# Mutating a minibinder against an HTH luxR-type domain-containing protein

Target, an HTH luxR-type domain-containing protein: MNLKDEKILSAWEEKQSITGVHKITGYNWQQIAKVLSTYGIVANDTHEIILNLYDRGKNAKEISKITGYAETTVHAYLPRVRPAYNENISENAKRIKKYRQNK

Starting binder: SEEIKRRARELGAEFVKLARDAGHPEVAESAREAFKAFVDGRVKEAKPEIFRLFNQVRDSVPEADPLMDEFIEIAAEAN

Predicted complex (target, then binder):
Amino acid sequence: MNLKDEKILSAWEEKQSITGVHKITGYNWQQIAKVLSTYGIVANDTHEIILNLYDRGKNAKEISKITGYAETTVHAYLPRVRPAYNENISENAKRIKKYRQNK
Amino acid sequence: SEEIKRRARELGAEFVKLARDAGHPEVAESAREAFKAFVDGRVKEAKPEIFRLFNQVRDSVPEADPLMDEFIEIAAEAN
Repeated sequence: MNLKDEKILSAWEEKQSITGVHKITGYNWQQIAKVLSTYGIVANDTHEIILNLYDRGKNAKEISKITGYAETTVHAYLPRVRPAYNENISENAKRIKKYRQNK
Repeated sequence: SEEIKRRARELGAEFVKLARDAGHPEVAESAREAFKAFVDGRVKEAKPEIFRLFNQVRDSVPEADPLMDEFIEIAAEAN
């Protein structure tokens, strides 16, 4: 885990919002969203929508077409590393379920 | 397109009934409003709300999954 990721995750624990993390760390929202997604945190409804479609096998271009979100927005909300198919479909579902339970 | 509107009306009615029958009357009411907005041409505002509602019942109403699959197809064609 690099220093940027540690700063973002620590700020998230305190602020529980992308805006709050931005204010503490100075990182832009895309960098923040990418780190949160990579470490299994769903930040908001937009993030949940994108991850649910990703879990259904849609790529970023398809998600952009389906939702109307800009492709760059979709990419920001997806994790850095595409996990193994069997594990990652389950792991993304866990991320989404955790977000809904804490909402 | 008129075909997309027709499909969305039918899908919306199915989802509203399913959500109500499954004990989610607030989801059903929100879905009725969101699908009406979609059919009326307010597609950009309606899409996120419709996906949010499908996600809200995903775990408790697995019968909604085929309806969400159909909406994914409709949404990909609607702008």

Nothing here was measured: all structures and effects on binding are a model's predictions.

## K47→R and N55→R

The starting binder is the first template, meaning the best design so far. Its K47 touches target I66 and T67 and hydrogen-bonds to I66's backbone, while its N55 hydrogen-bonds to target N52. How does arginine at both positions affect binding?

The mutant is predicted to fall far below the template, with no reliable binding pose. Either bulky arginine could be responsible.

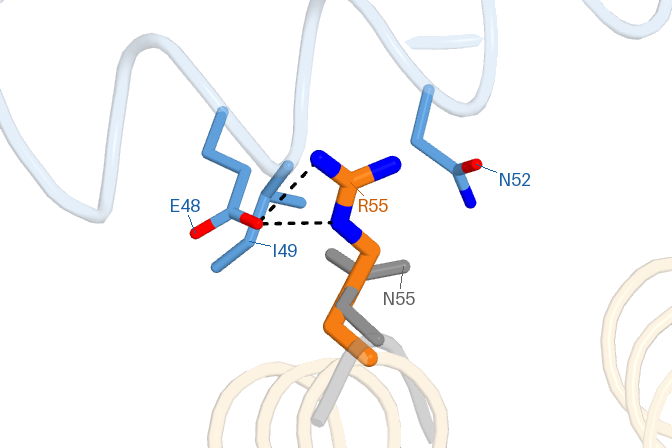
N55→R beside target E48, I49 and N52, with the old side chain gray, the new one orange and target residues blue. Dashes in these pictures mark polar contacts in a single prediction; the text goes by what most predictions agree on, which may be fewer bonds.

## F51→Y

Binder F51, in helix 3, rests against target I49 and I66. Is the tyrosine mutant better, worse or the same?

Far worse, by prediction, and it cannot be docked with confidence. In this template, the added hydroxyl may be buried without a partner.

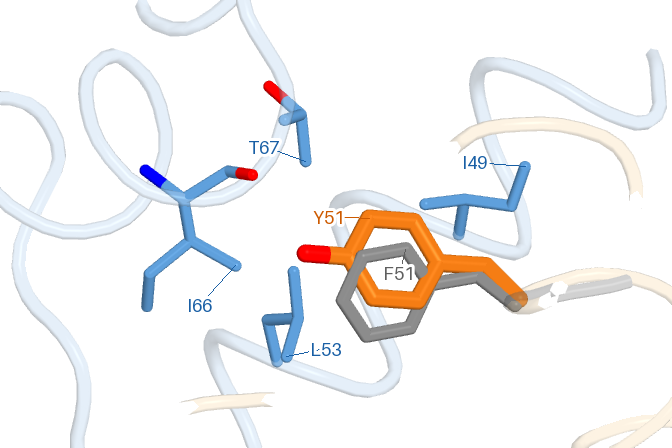
F51→Y overlaid on the template's pose, near target I49, L53, I66 and T67.

## D65→E

Binder D65, in helix 4, forms a salt bridge with target R56. Does glutamate make a stronger binder or a weaker one?

A stronger one, the model predicts, and this mutant becomes the template. The bridge persists, binder F51 gains target T67, and binder I72 gains target R56. Binder K47's hydrogen bond moves to the backbone of target K65, and binder N55 lies less closely against target N52. Glutamate's extra methylene may let the helices settle more comfortably while keeping the charge pair.

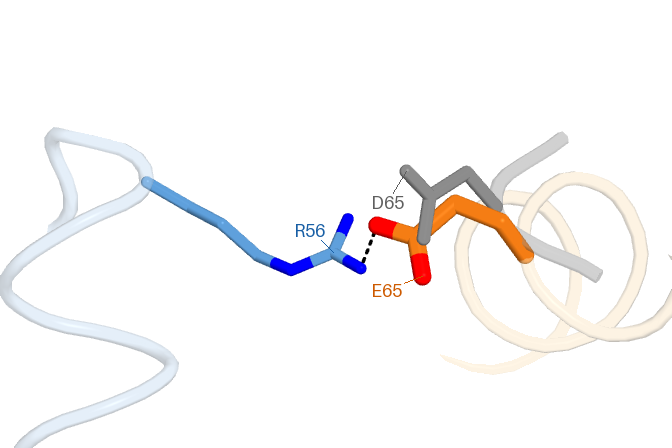
D65→E beside target R56.

## A76→L

Binder A76, in helix 4, only grazes target K65 and I66. Is the leucine mutant a stronger binder?

No, it is predicted to be much weaker. Leucine does pack against both residues, but binder F51 loses target T67. The larger side chain may nudge the binder out of position.

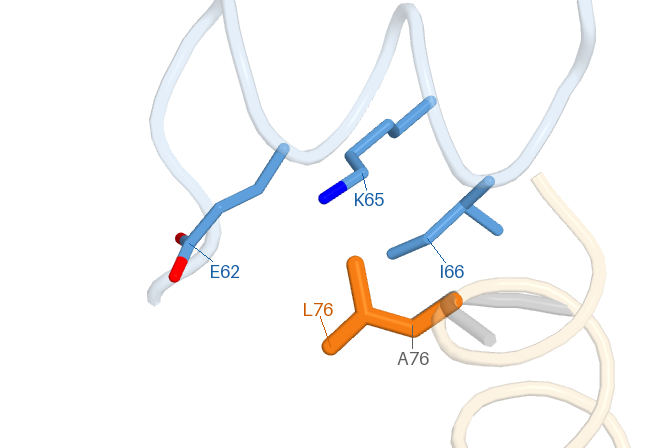
A76→L near target E62, K65 and I66.

## K47→L and I72→R

Binder K47 bonds to target K65's backbone and touches I66 and T67, while binder I72 lies against target L53, R56 and I66. How do leucine at 47 and arginine at 72 affect binding?

The mutant probably underperforms the template badly, and no dependable pose emerges. Leucine's side chain cannot hydrogen-bond, and arginine brings positive charge to a largely hydrophobic patch beside target R56. Either could be the cause.

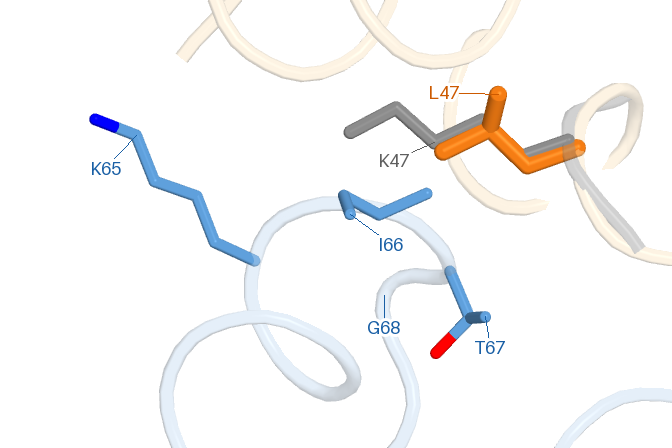
K47→L overlaid on the template's pose, near target K65, I66, T67 and G68.

## R58→I and M68→E

Binder R58 hydrogen-bonds to target N52, and binder M68 leans on target R56. With isoleucine at 58 and glutamate at 68, is binding better, worse or the same?

Much worse, in the model. I58 merely brushes target R100, and binder N55 switches its hydrogen bond from target N52 to R100. The new E68 pairs with target R56, but binder E65 loses that bridge. The acids may compete, though the lost bonds to N52 could matter as much.

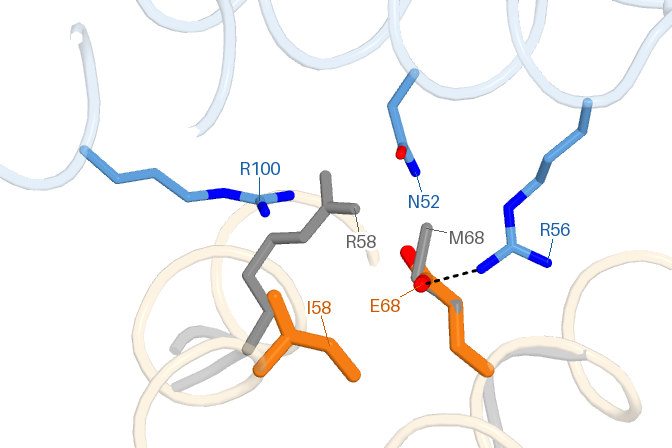
M68→E and R58→I near target N52, R56 and R100.

## K47→E and A76→Y

Binder K47 bonds to target K65's backbone, and binder A76 just reaches target K65 and I66. Do glutamate at 47 and tyrosine at 76 make a stronger binder or a weaker one?

A far weaker one is predicted, lacking any convincing pose. Glutamate cannot donate a hydrogen bond to a backbone carbonyl, and tyrosine may crowd a site where leucine already fared poorly.

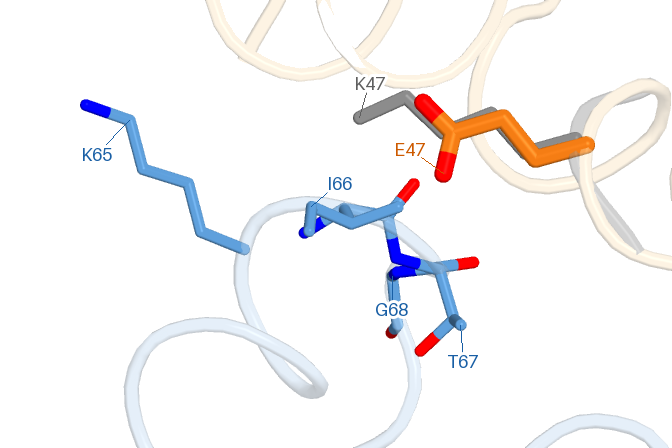
K47→E overlaid on the template's pose, near target K65, I66, T67 and G68.

## I72→Y and A76→L

Binder I72 contacts target L53, R56 and I66; one turn along, binder A76 skims target K65 and I66. Does tyrosine at 72 with leucine at 76 strengthen binding?

No, predicted binding drops sharply, and the docking is uncertain. A76→L was harmful alone, so this reveals little about the tyrosine.

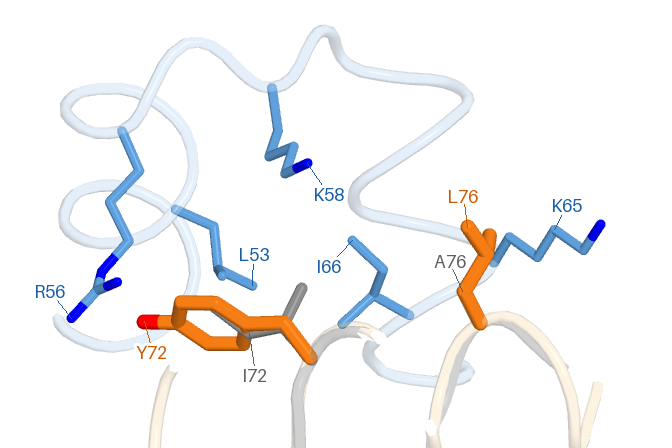
I72→Y and A76→L overlaid on the template's pose, near target L53, R56, K58, K65 and I66.

## K47→R and I72→V

Binder K47 lies across target I66 and T67, and binder I72 spans target L53, R56 and I66. How do the conservative swaps to arginine and valine affect binding?

The mutant is expected to trail the template by a wide margin. R47 bonds to target I66's backbone and packs only against T67, while V72 keeps only target I66. Binder F51 loses target T67, and binder R52 loses target D45. Thinner packing is a plausible cause, but the mutations cannot be judged separately.

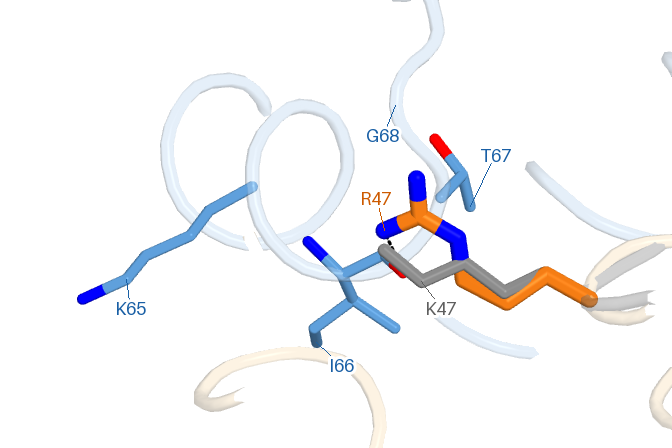
K47→R near target K65, I66, T67 and G68.

## F51→Q

Binder F51 now nestles against target I49, I66 and T67. Is the glutamine mutant better, worse or the same?

Far worse, according to the model, which finds no credible pose. A flexible, polar amide probably cannot cover the target's isoleucines as an aromatic ring does.

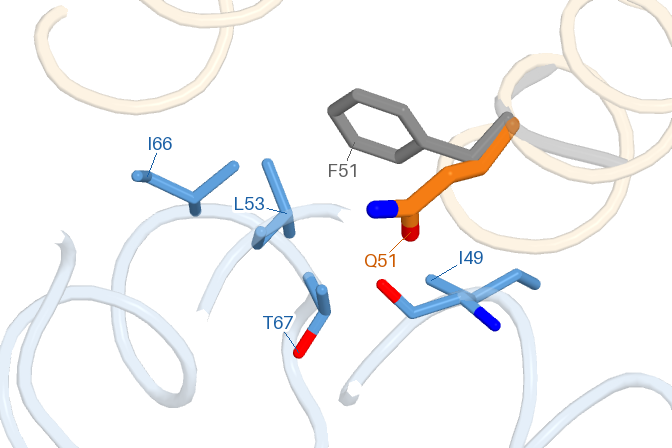
F51→Q overlaid on the template's pose, near target I49, L53, I66 and T67.

## K47→Y

Binder K47, in helix 3, bonds to target K65's backbone and touches I66 and T67. Does tyrosine make a stronger binder or a weaker one?

A much weaker one is predicted, with no settled pose. A rigid ring is probably a poor substitute for lysine's slender chain and charged tip, which suit the exposed carbonyls at the end of a target helix.

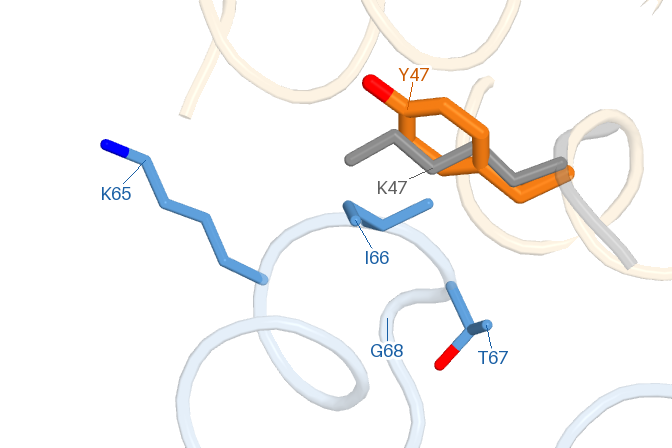
K47→Y overlaid on the template's pose, near target K65, I66, T67 and G68.

## E65→H

Binder E65 forms a salt bridge with target R56. Is the histidine mutant a stronger binder?

No, it is computed to be far weaker. H65 hardly reaches R56, although binder K47 regains its bond to target I66's backbone. Losing the charge pair is the likely cost.

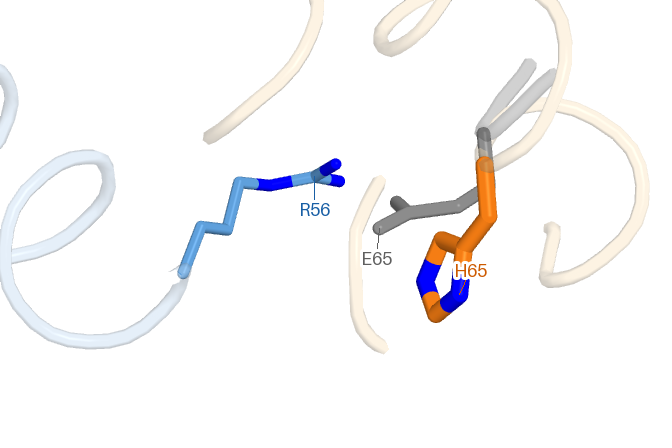
E65→H beside target R56.

## P48→Q and F51→W

Binder P48 touches target Y69, and binder F51 contacts target I49, I66 and T67. How do glutamine at 48 and tryptophan at 51 affect binding?

The mutant probably matches the template, which stays in place. Q48 hydrogen-bonds to the backbone at target T67 and G68 and still touches Y69. W51 keeps the old contacts, adds target L53 and bonds to I66's backbone. Binder N55 gains a bond to target E48, but binder K47 trades target I66 for G68, and binder R52 loses target D45. Gains and losses may cancel.

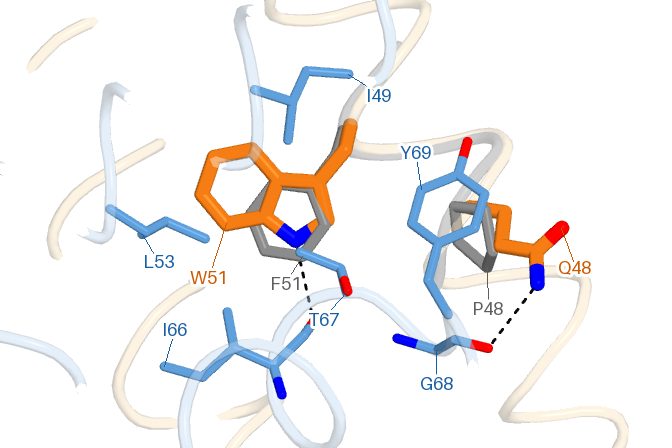
F51→W and P48→Q near target I49, L53, I66, T67, G68 and Y69.

## E65→K

Binder E65 pairs with the positive charge of target R56. Is the lysine mutant better, worse or the same?

Worse, by prediction. The new lysine sits near R56, where like charges presumably repel, and binder F51 loses target T67. The contacts do not explain why this costs less than histidine did.

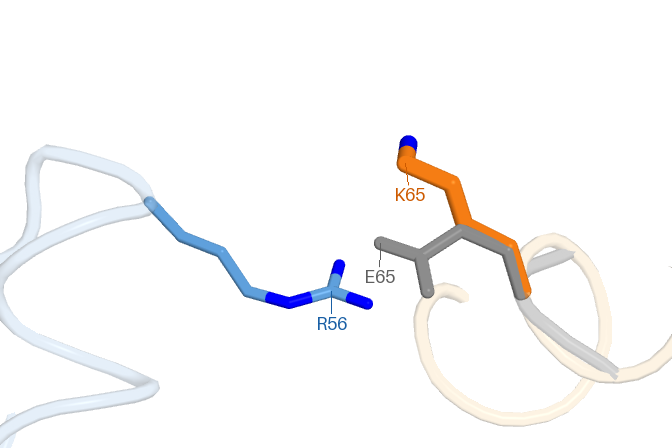
E65→K beside target R56.

## A75→Q

Binder A75, in helix 4, sits against target I66. Does glutamine make a stronger binder or a weaker one?

A far weaker one is expected, as the model cannot place it reliably. A spot that fits a methyl group probably lacks room for a long, polar side chain.

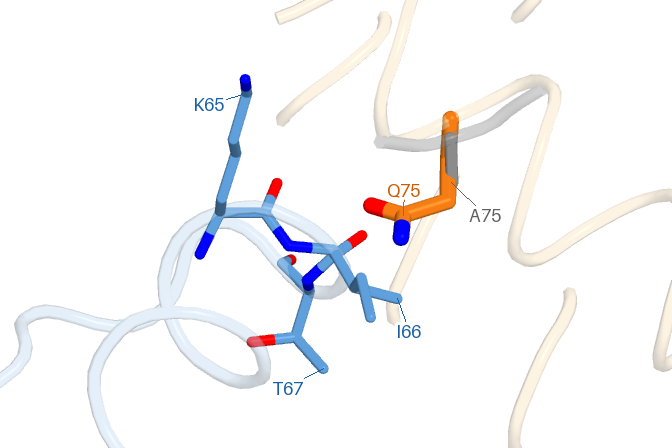
A75→Q overlaid on the template's pose, near target K65, I66 and T67.

## N55→L

Binder N55, in helix 3, touches target E48 and hydrogen-bonds to N52. Is the leucine mutant a stronger binder?

Yes, it is predicted to be stronger, and it becomes the template. L55 packs against target E48, I49 and N52. Its own bond to N52 is gone, as is binder R58's, so extending the hydrophobic cover over target I49 seems worth more than those bonds.

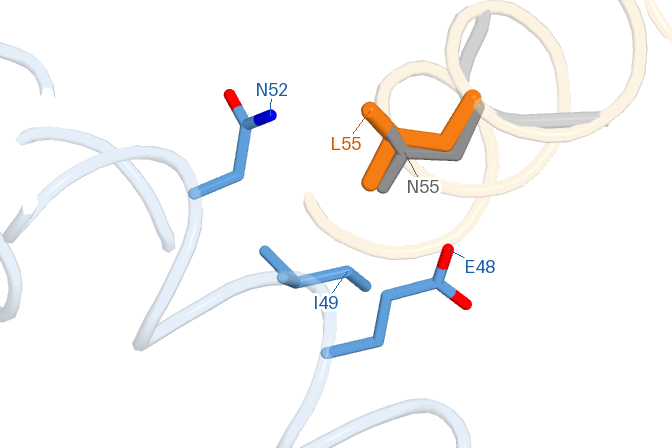
N55→L near target E48, I49 and N52.

## F51→Y and R58→Q

In this template, binder F51 rests on target I49 and I66, and binder R58 only brushes target N52. How do tyrosine at 51 and glutamine at 58 affect binding?

The mutant probably outperforms the template, and it is kept. Y51 packs against target I49, N52 and L53 and hydrogen-bonds to N52 and R56, while Q58 just skims those last two. F51→Y fared badly in the starting binder; now that binder positions 55 and 58 no longer bond to target N52, the hydroxyl may be free to do so. Neither mutation was tried alone on this template, so the credit cannot be divided.

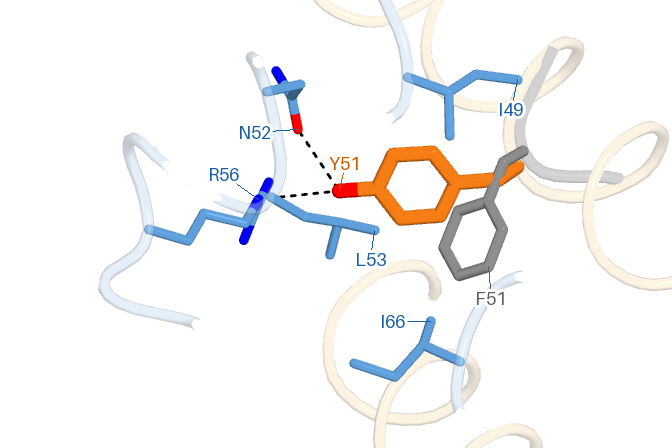
F51→Y near target I49, N52, L53, R56 and I66.

## What this target wants from a binder

The best design carries D65→E, N55→L, F51→Y and R58→Q. It is predicted to bind far better than the starting binder, with a confidently modelled interface.

Final binder: SEEIKRRARELGAEFVKLARDAGHPEVAESAREAFKAFVDGRVKEAKPEIYRLFLQVQDSVPEAEPLMDEFIEIAAEAN

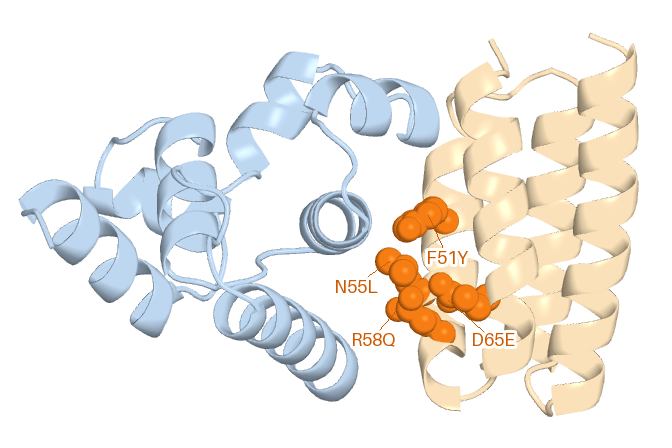
The final complex, with the target pale blue, the binder pale orange and the changed side chains as orange spheres.

The predictions favor a hydrophobic center over target I49, L53 and I66, built from an aromatic ring at binder 51, leucine at 55 and isoleucine at 72, though 72 was never changed alone. Tyrosine at 51 is favored only in the company of L55 and Q58, where its hydroxyl finds polar partners.

Around that center, they favor acids at binder 65 and 69 facing target R56, with glutamate preferred at 65. They also favor lysine at binder 47, reaching the target backbone around K65 and I66, and small alanines at binder 75 and 76.

They disfavor glutamine at binder 51, histidine or lysine at 65, larger side chains at 75 or 76, and every mutant tried that replaces K47. Extra contacts alone do not ensure better predicted binding, and a mutation's value can depend on its neighbors.